Reading an antibody interface on a PemK/MazF toxin, mutation by mutation

The target is a PemK/MazF family toxin from a type II toxin-antitoxin system in the Patescibacteria group, and the sequence may cover just one domain. The site combines a loop bearing aromatic and charged side chains with a strand and loop near the C-terminus.

Target sequence: MKTAQEIGQLFVNWTKKKLRHHLKEDIILKNEIAELFYREGQIWWTALGKNIGFEMDGKKEEFHRPVLILKKYNEHMCFVLPLTTQVKDQKVWYQVGVSGSDKKRAVNITQGRAISTRRLLRKDSVVEQEELQNVKDAFVKQFI

The binder is an antibody Fv, starting from: VH: EVQLVESGGGLVQPGGSLRLSCAASGFTLSSNFMSWVRQAPGKGLEWVSLIDIEGDTYYADSVKGRFIISRDNSKNTLYLQMNSLRAEDTAVYYCARQPNTGDMDVWGQGTTVTVSS VL: DIQLTQSPSFLSASVGDRVTITCRASQGINNMLAWYQQKPGKAPKLLIYGASKLQSGVPSRFSGSGSGTEFKLTISSLQPEDFATYYCQQYYSEPSSTFGQGTRLEIK

A model of the two together, with the target as the first chain:
């Protein structure tokens, strides 16, 4: 079990990385504007960060975790569900198939979150439309 | 049954204009990304343009500023307006459906555009 | 720009042969690669998507493998109807996309 001081250091470390994501450092340094292209059903590595309690965190020193894009609001904001590699309780974790794989991925349908697209890092995989609709239906039932 | 049918190809002089149509049946066109892909005689496939579900449009550098992709949702029809045509635009033009996975799972049979003096 | 290079550009083979076509990407594209078959005068037909997933209605003698930068299409036992041109396509760079230059497969 980590001490309060060790946990505090994790929040400090995340805060430093958070600033880089907020600023989009490469845009400022290069004086370039690059619009991120993404769409619903894609799984993206994201800077999810250090969060509170049982909220899902990004892993390791970079605080990265894959998320499923459940809804694209615009080029700046989207709604996501975080993923895990560990098999969990089926009431919280929904198993989805991804394109080109026979293996399932587990998404947490109870920890949906609107995030800035500045947290999105790189594409991982895609959930096919039928599987995506099944996740949306499961999320809606849990949310309401 | 899912089907795409292109029309509007023909012979046109350099600098001329032509509008291609792609009629979709068996699915809702506006619920899908749609692309135009062309193939010059004896050559390979070249992506030309895409319209996304939100109606935003994207183009290959070779056609930017000259071609305009659009759709009419009430007619379930995709269009490609081609302006300032050049000899190198001579090709068979296909429309294709792109599901959320990004591949092109349904293609029309193509319409031929010939740009010649 | 992501370039796709197919090899070989031309292949001559006999019915019953096992053939393999390679597609190499200029940078990593995960598994976001599709394979198409095109016969003369016809539109391309999707065979494989996600590098390895067989499209519905495509014979099981077709298979795809690879990830990252190197991908292969394999036909386990060539049939007369398989003589065609084959293209790979990457869609990692959406909204843009790139096709390989094609591999023409002819009867020996």
């Amino acid at each position: 079990m980590k001490t309060a001081q060790e946990i505090g250091q994790l929040f400090v470390n995340w805060t430093k990385k958070k600033l880089r994501h907020h600023l989009k450092e490469d845009i400022i340094l290069k004086n370039e504007i690059a619009e991120l292209f993404y769409r619903e059903g894609q799984i993206w590595w994201t800077a999810l960060g250090k969060n509170i309690g049982f909220e899902m965190d990004g892993k390791k020193e970079e605080f990265h975790r894959p998320v499923l894009i459940l809804k694209k609001y615009n080029e700046h904001m989207c709604f996501v569900l975080p993923l895990t590699t560990q098999v969990k309780d089926q009431k919280v974790w929904y198993q989805v198939g991804v394109s080109g794989s026979d293996k399932k991925r587990a998404v947490n349908i109870t920890q949906g979150r609107a995030i800035s697209t500045r947290r999105l890092l790189r594409k991982d995989s895609v959930v096919e439309q039928e599987e995506l609709q099944n996740v949306k239906d499961a999320f809606v039932k849990q949310f309401i | 049954e899912v089907q795409l049918v292109e029309s509007g190809g023909g012979l046109v002089q350099p600098g001329g204009s032509l509008r291609l149509s792609c009629a979709a049946s068996g699915f809702t066109l506006s619920s899908n990304f749609m692309s135009w892909v062309r193939q010059a005689p004896g050559k390979g496939l070249e992506w030309v343009s895409l319209i996304d579900i939100e109606g935003d449009t994207y183009y290959a550098d070779s056609v930017k500023g000259r071609f305009i992709i659009s759709r009419d949702n009430s007619k379930n029809t995709l269009y490609l307006q081609m302006n300032s045509l050049r000899a190198e635009d001579t090709a068979v033009y296909y429309c294709a459906r792109q599901p959320n996975t990004g591949d092109m799972d349904v293609w029309g049979q193509g319409t031929t555009v010939t740009v010649s003096s | 720009d992501i370039q796709l290079t197919q090899s070989p550009s031309f292949l001559s083979a006999s019915v019953g042969d096992r053939v393999t076509i390679t597609c190499r990407a200029s940078q990593g594209i995960n598994n976001m690669l599709a394979w198409y078959q095109q016969k003369p005068g016809k539109a391309p037909k999707l065979l494989i998507y996600g590098a390895s997933k067989l499209q519905s209605g495509v014979p099981s003698r077709f298979s795809g493998s690879g990830s990252g930068t190197e991908f292969k299409l394999t036909i386990s036992s060539l049939q007369p109807e398989d003589f065609a041109t084959y293209y790979c396509q990457q869609y990692y760079s959406e909204p843009s996309s790139t096709f390989g230059q094609g591999t023409r497969l002819e009867i020996k």

All structures and binding effects here are computed, and none has been measured in a lab. Numbering runs sequentially along each chain instead of following an antibody scheme. Binder residues are tagged VH or VL, and untagged residues belong to the target.

In the starting model, VH Phe33, VH Tyr58, VL Glu94 and VL Pro95 gather around Phe37, while CDR-H3 and VL Glu94 engage Arg39. The stretch from Lys123 to Gln129 meets CDR-L1, CDR-L3, CDR-H3 and VL Tyr49. This Fv is the current lead until a design beats it.

1. VL M32W underperforms the current lead in silico. VL Met32, in CDR-L1, lies against Lys123 and Ser125. Tryptophan keeps those contacts, reaches Gln42 and Val126, and hydrogen bonds to the Asp124 backbone. Elsewhere, however, VH Asp56 ends up near the like-charged Glu75. The rigid indole may shift the Fv in a way that flexible methionine does not, so extra contacts need not add up to a gain. Methionine stays.

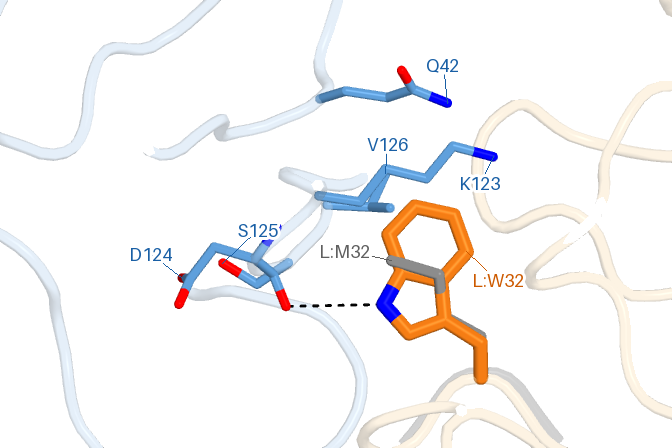
VL M32W beside Gln42 and Lys123 through Val126, with the old side chain in gray, the new one in orange and target residues in blue. Here and below, any dashes link polar atoms that lie close in one sampled model; the text follows the consensus of the predictions, so the two can differ.

2. With VH D52T, computed binding goes up. VH Asp52, in CDR-H2, only grazes Phe37, whereas threonine packs against it. A methyl-bearing, uncharged side chain is plausibly a better neighbor for a phenyl ring than a carboxylate that prefers water. The gain comes even though VH Thr101 loses its packing on Val126 and Glu128. This design becomes the current lead.

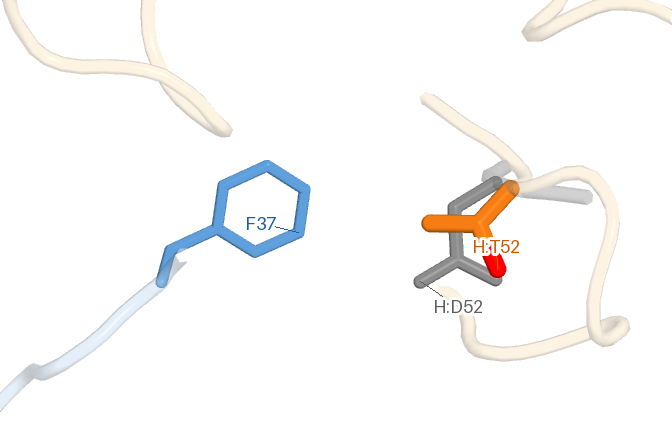
VH D52T next to Phe37.

3. VH F33R/Y58M comes out far behind in the prediction. In the current lead, VH Phe33 of CDR-H1 rests on Phe37 and Arg39, and VH Tyr58 of CDR-H2 also touches Phe37. The variant has no reliable docked structure, so its contacts are unknown. Removing both rings from around Phe37 while putting a positive charge near Arg39 is a likely cause, though the two mutations cannot be separated. Both are dropped.

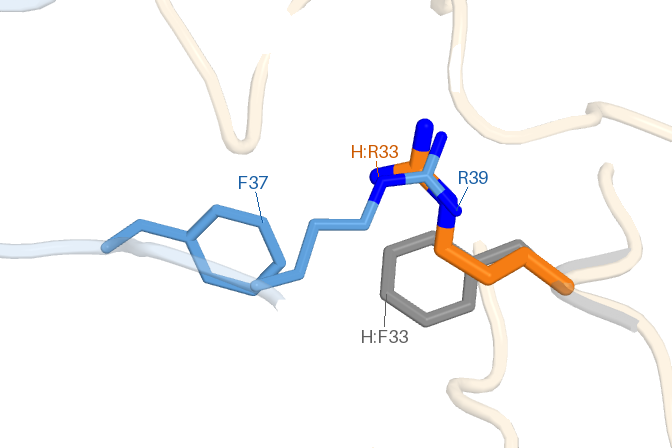
VH F33R near Phe37 and Arg39, with the variant superimposed on the earlier design's pose.

4. The combination of VH P99A and VL Y49H is expected to enhance affinity. VH residue 99, in CDR-H3, hydrogen bonds to Arg39 through its backbone as either proline or alanine. Likewise, the framework histidine at VL 49 preserves the tyrosine's hydrogen bond to Glu128. The visible gain is that VH Thr101 settles back onto Val126. Alanine may let the loop relax, but the contacts do not show which mutation helps. Both go into the current lead.

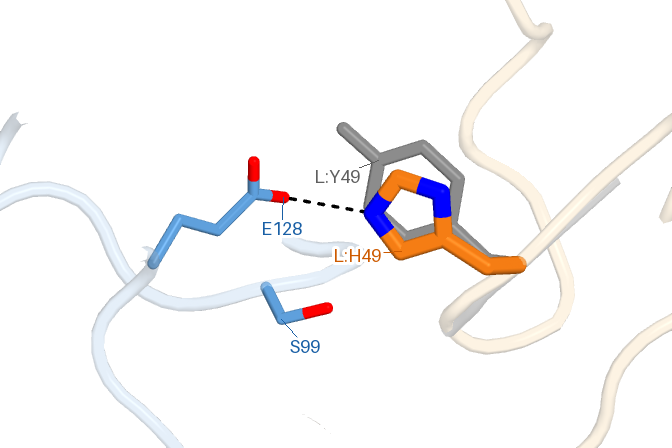
VL Y49H with Ser99 and Glu128.

5. Computed binding drops sharply with VH G102R. VH Gly102, in CDR-H3, makes only a glancing contact with Arg39. The new arginine packs against it, bringing positive charges together. VH Ala99 loses its backbone bond to Arg39, and VH Phe33 and VH Thr52 come away from Phe37. New hydrogen bonds from VH Asn100 to Arg39 and from VL Glu94 to Gln42 do not compensate. Bulk probably disturbs this corner, with repulsion adding to the cost, and glycine is retained.

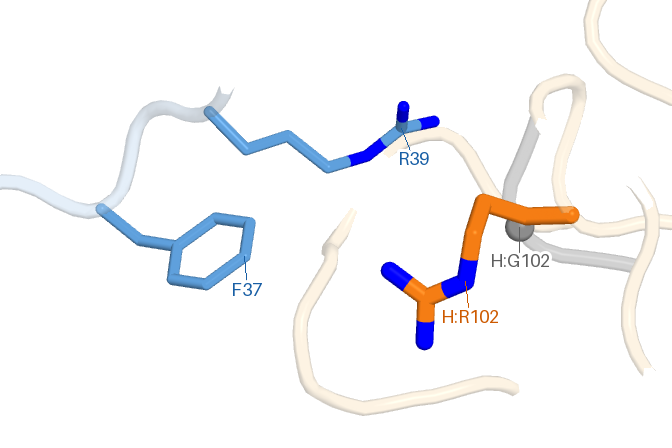
VH G102R alongside Phe37 and Arg39.

6. VH T52D, which restores the starting residue, comes out behind in the prediction. Threonine's packing on Phe37 gives way to a marginal aspartate contact. VH Asn100 also loses its bond to the Gln129 backbone, and VH Asp56 approaches Glu75. Together with design 2, this shows the preference for threonine in both directions and on different backgrounds. The current lead keeps it.

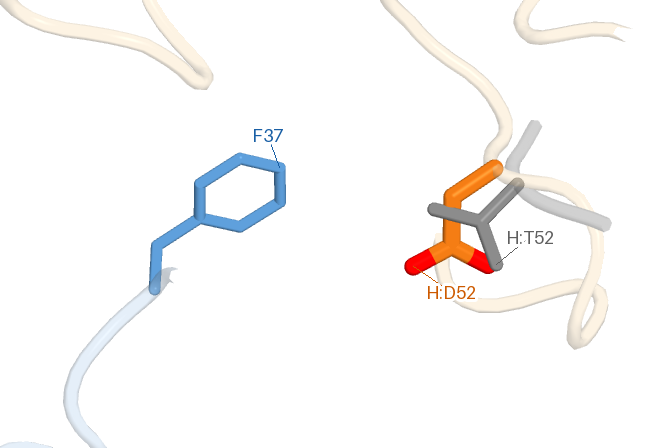
VH T52D next to Phe37.

7. Pairing VH D56G with VL H49Y leaves computed binding about level. VH residue 56, in CDR-H2, has no lasting target contact as aspartate or glycine. Tyrosine at VL 49 hydrogen bonds to Glu128 as histidine does, and adds some packing against it. Either polar ring seems able to serve this glutamate, although opposing effects of the two mutations could be cancelling. The current lead is unchanged.

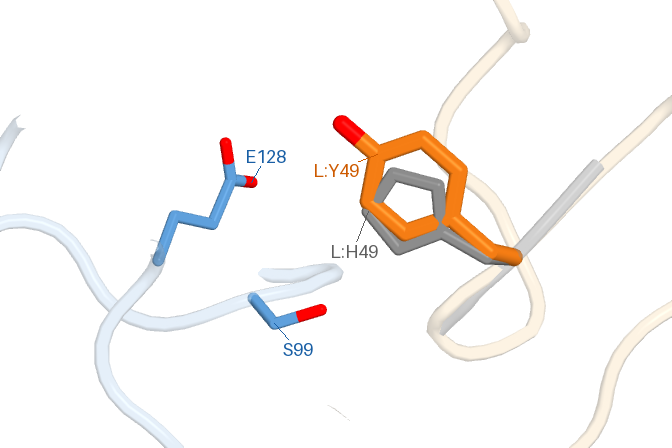
VL H49Y with Ser99 and Glu128.

8. VH E54D/VL H49Y underperforms by a wide margin in silico. VH Glu54, in CDR-H2, lightly brushes Lys72 in the current lead, and VL His49 bonds to Glu128. No trustworthy pose emerges for the variant. Since the tyrosine is tolerated in design 7, suspicion falls on the shorter acid at VH 54, but it is not tested alone, and so faint a contact hardly explains so large a loss. Neither mutation is kept.

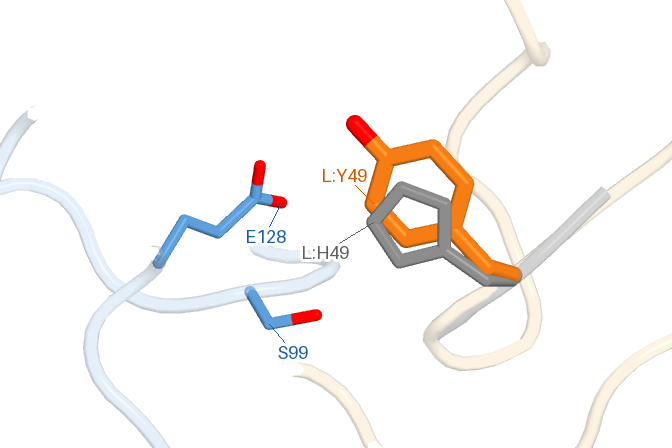
VL H49Y near Ser99 and Glu128, with the variant overlaid on the earlier design's pose.

9. VL N31F/P95T is expected to reduce affinity severely. VL Asn31, in CDR-L1, hydrogen bonds to the Ser99 backbone, and VL Pro95, in CDR-L3, sits against Phe37. The variant cannot be placed on the target with confidence. A phenylalanine side chain cannot make that hydrogen bond, and threonine lacks the ring that constrains proline's backbone, so either change could be responsible. The pair is discarded.

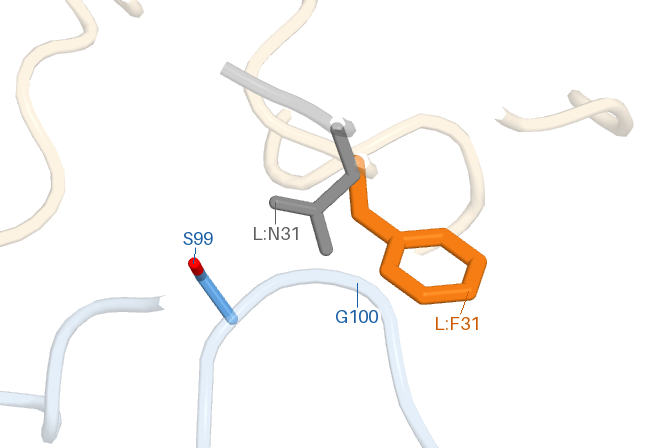
VL N31F beside Ser99 and Gly100.

10. For VH G102L/VL S93L, computed binding goes down steeply. Leucine at VH 102 just skims Arg39, as glycine does, while leucine at VL 93 in CDR-L3 gives up serine's slight touch on Lys123. VL Tyr91 gains a backbone bond to Lys123 and VL Glu94 bonds to Gln42, but VH Glu54 nears Glu40. The losses match design 5: VH Phe33 and VH Thr52 leave Phe37, and VH Ala99 lets go of Arg39. Seeing this with a neutral residue suggests that VH 102 needs glycine's small size or flexibility, although the VL mutation may contribute. The current lead stands.

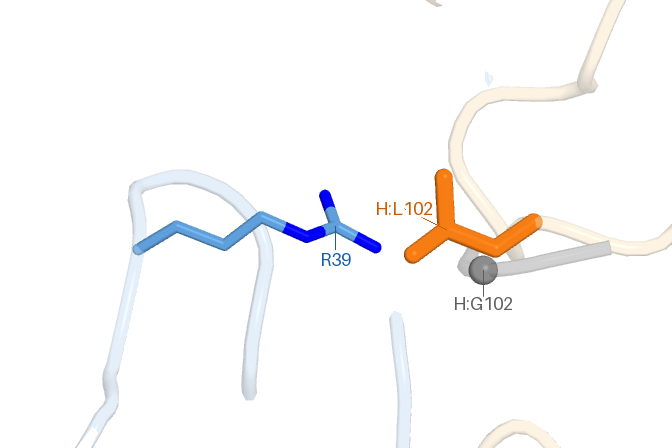
VH G102L next to Arg39.

11. VL E94S falls far behind in the prediction. VL Glu94, in CDR-L3, does double duty, packing against Phe37 and forming a salt bridge with Arg39. With serine, no dependable complex is modelled. Serine has neither the reach nor the charge, which probably weakens the hold on both target residues at once. Because this is a single mutation, it is good evidence for keeping the glutamate.

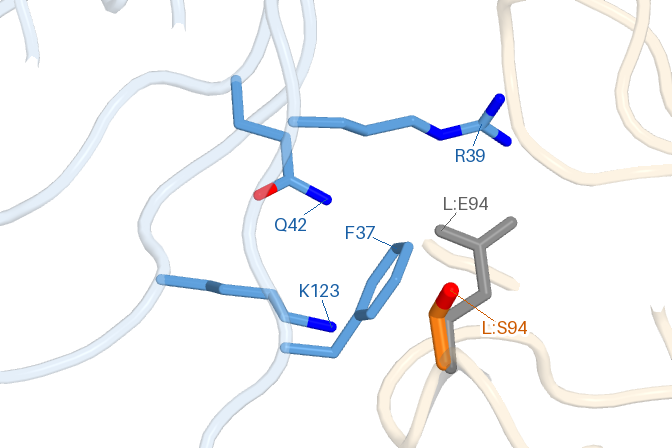
VL E94S among Phe37, Arg39, Gln42 and Lys123, with the variant placed on the earlier design's pose.

12. VH T101H/G102D is expected to reduce affinity greatly. In the current lead, VH Thr101 packs on Val126 and VH Gly102 sits at the edge of Arg39. The variant's binding mode is too uncertain to read. An aspartate near arginine sounds attractive, but the result fits the idea that VH 102 accepts side chains poorly whatever their charge. The larger histidine could also fit badly against Val126. Both mutations are left out.

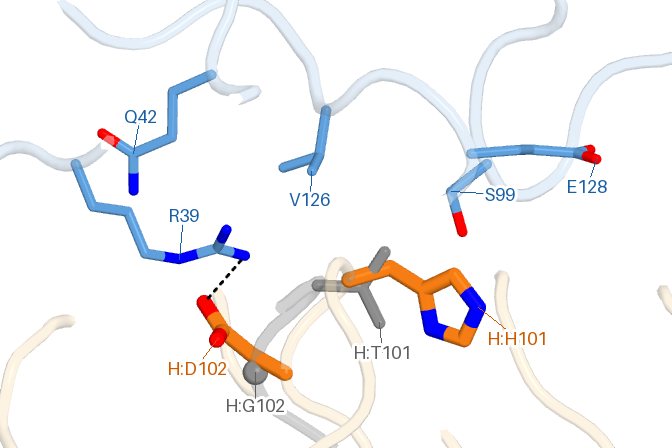
VH T101H/G102D with Arg39, Gln42, Ser99, Val126 and Glu128.

13. On its own, VL P95I heavily underperforms in silico. Proline packs against Phe37, and the isoleucine variant yields no convincing pose. Isoleucine is amply hydrophobic, so the likelier requirement is proline's compact shape or its hold on CDR-L3, right beside VL Glu94. That would also fit design 9. Proline remains.

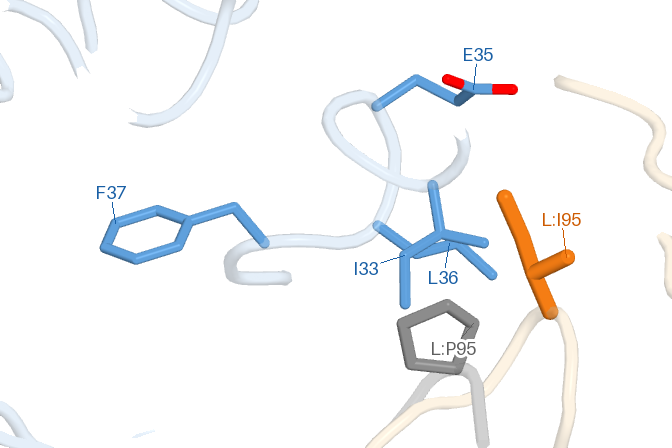
VL P95I near Ile33, Glu35, Leu36 and Phe37.

14. VH Q98E/VL S93K outperforms the current lead in silico. VH Gln98, in CDR-H3, has no persistent target contact, but the similarly sized glutamate forms a salt bridge with Arg39. Lysine at VL 93 only brushes Glu32 and Lys123. VH Leu50 now packs on Phe37, and VH Glu54 packs on Lys72, though close to Glu40. The VH Asn100 backbone bond to Arg39 and the VL Ser52 bond to the Gly100 backbone are lost. The salt bridge is a plausible explanation, but neither mutation is tested alone. Both enter the current lead.

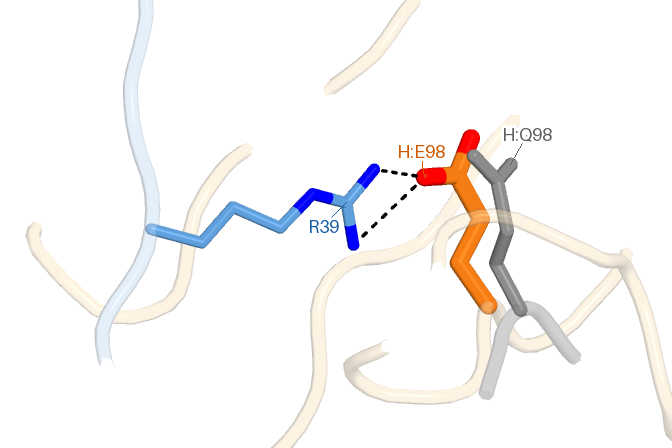
VH Q98E beside Arg39.

15. With VL Q27Y/P95K, computed binding goes down by a large amount. VL residue 27, in CDR-L1, makes no steady contact before or after. Lysine at VL 95 still touches Phe37 and adds packing and a salt bridge with Glu35, so the contacts do not account for the loss. Losing proline's control of the loop would fit designs 9 and 13, though an effect of the tyrosine cannot be excluded. The current lead is retained.

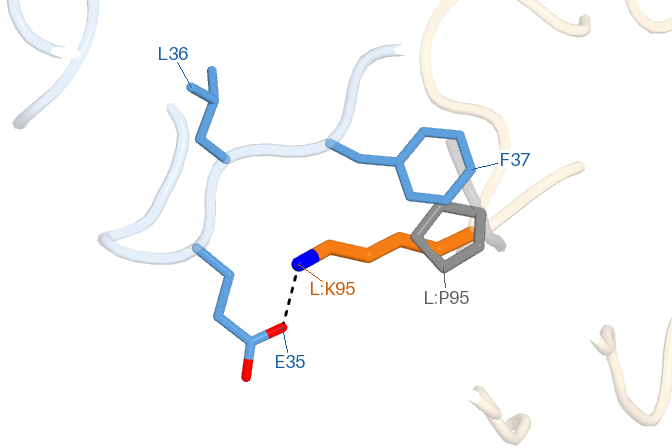
VL P95K with Glu35, Leu36 and Phe37.

The best overall is design 14, carrying VH D52T/Q98E/P99A and VL Y49H/S93K. Its interface is modelled with confidence, and it comes out far ahead of the starting Fv in the prediction.

Final sequence: VH: EVQLVESGGGLVQPGGSLRLSCAASGFTLSSNFMSWVRQAPGKGLEWVSLITIEGDTYYADSVKGRFIISRDNSKNTLYLQMNSLRAEDTAVYYCAREANTGDMDVWGQGTTVTVSS VL: DIQLTQSPSFLSASVGDRVTITCRASQGINNMLAWYQQKPGKAPKLLIHGASKLQSGVPSRFSGSGSGTEFKLTISSLQPEDFATYYCQQYYKEPSSTFGQGTRLEIK

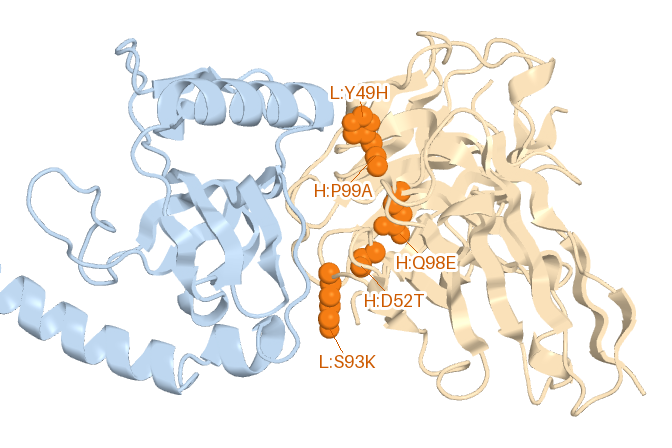
The final complex, with the target in pale blue, the binder in pale orange and side chains that differ from the start as orange spheres.

The predictions favor a binder that holds Phe37 and Arg39 together. Phe37 is best surrounded by rings and uncharged packing surfaces: VH Phe33, VH Tyr58, VH Leu50, VL Pro95, and threonine rather than aspartate at VH 52. Arg39 suits long acidic side chains, clearly at VL 94 and probably at VH 98, plus a backbone hydrogen bond from VH 99.

Along Lys123 to Gln129, the favored model relies on hydrogen bonds to the target backbone from VL Asn30 and VH Asn100, with modest packing from VL Met32 and VH Thr101. Lys123 pairs with VL Glu94 and the backbones of VL Tyr91 and VL Tyr92. Glu128 takes a polar ring at VL 49 and a salt bridge from VL Lys53, while VL Asn31 bonds to the Ser99 backbone.

The predictions argue against replacing VH Gly102 or VL Pro95, swapping VL Glu94 for a short neutral residue, or enlarging VL Met32 to tryptophan. Less directly, they discourage removing the rings around Phe37 or shortening VH Glu54.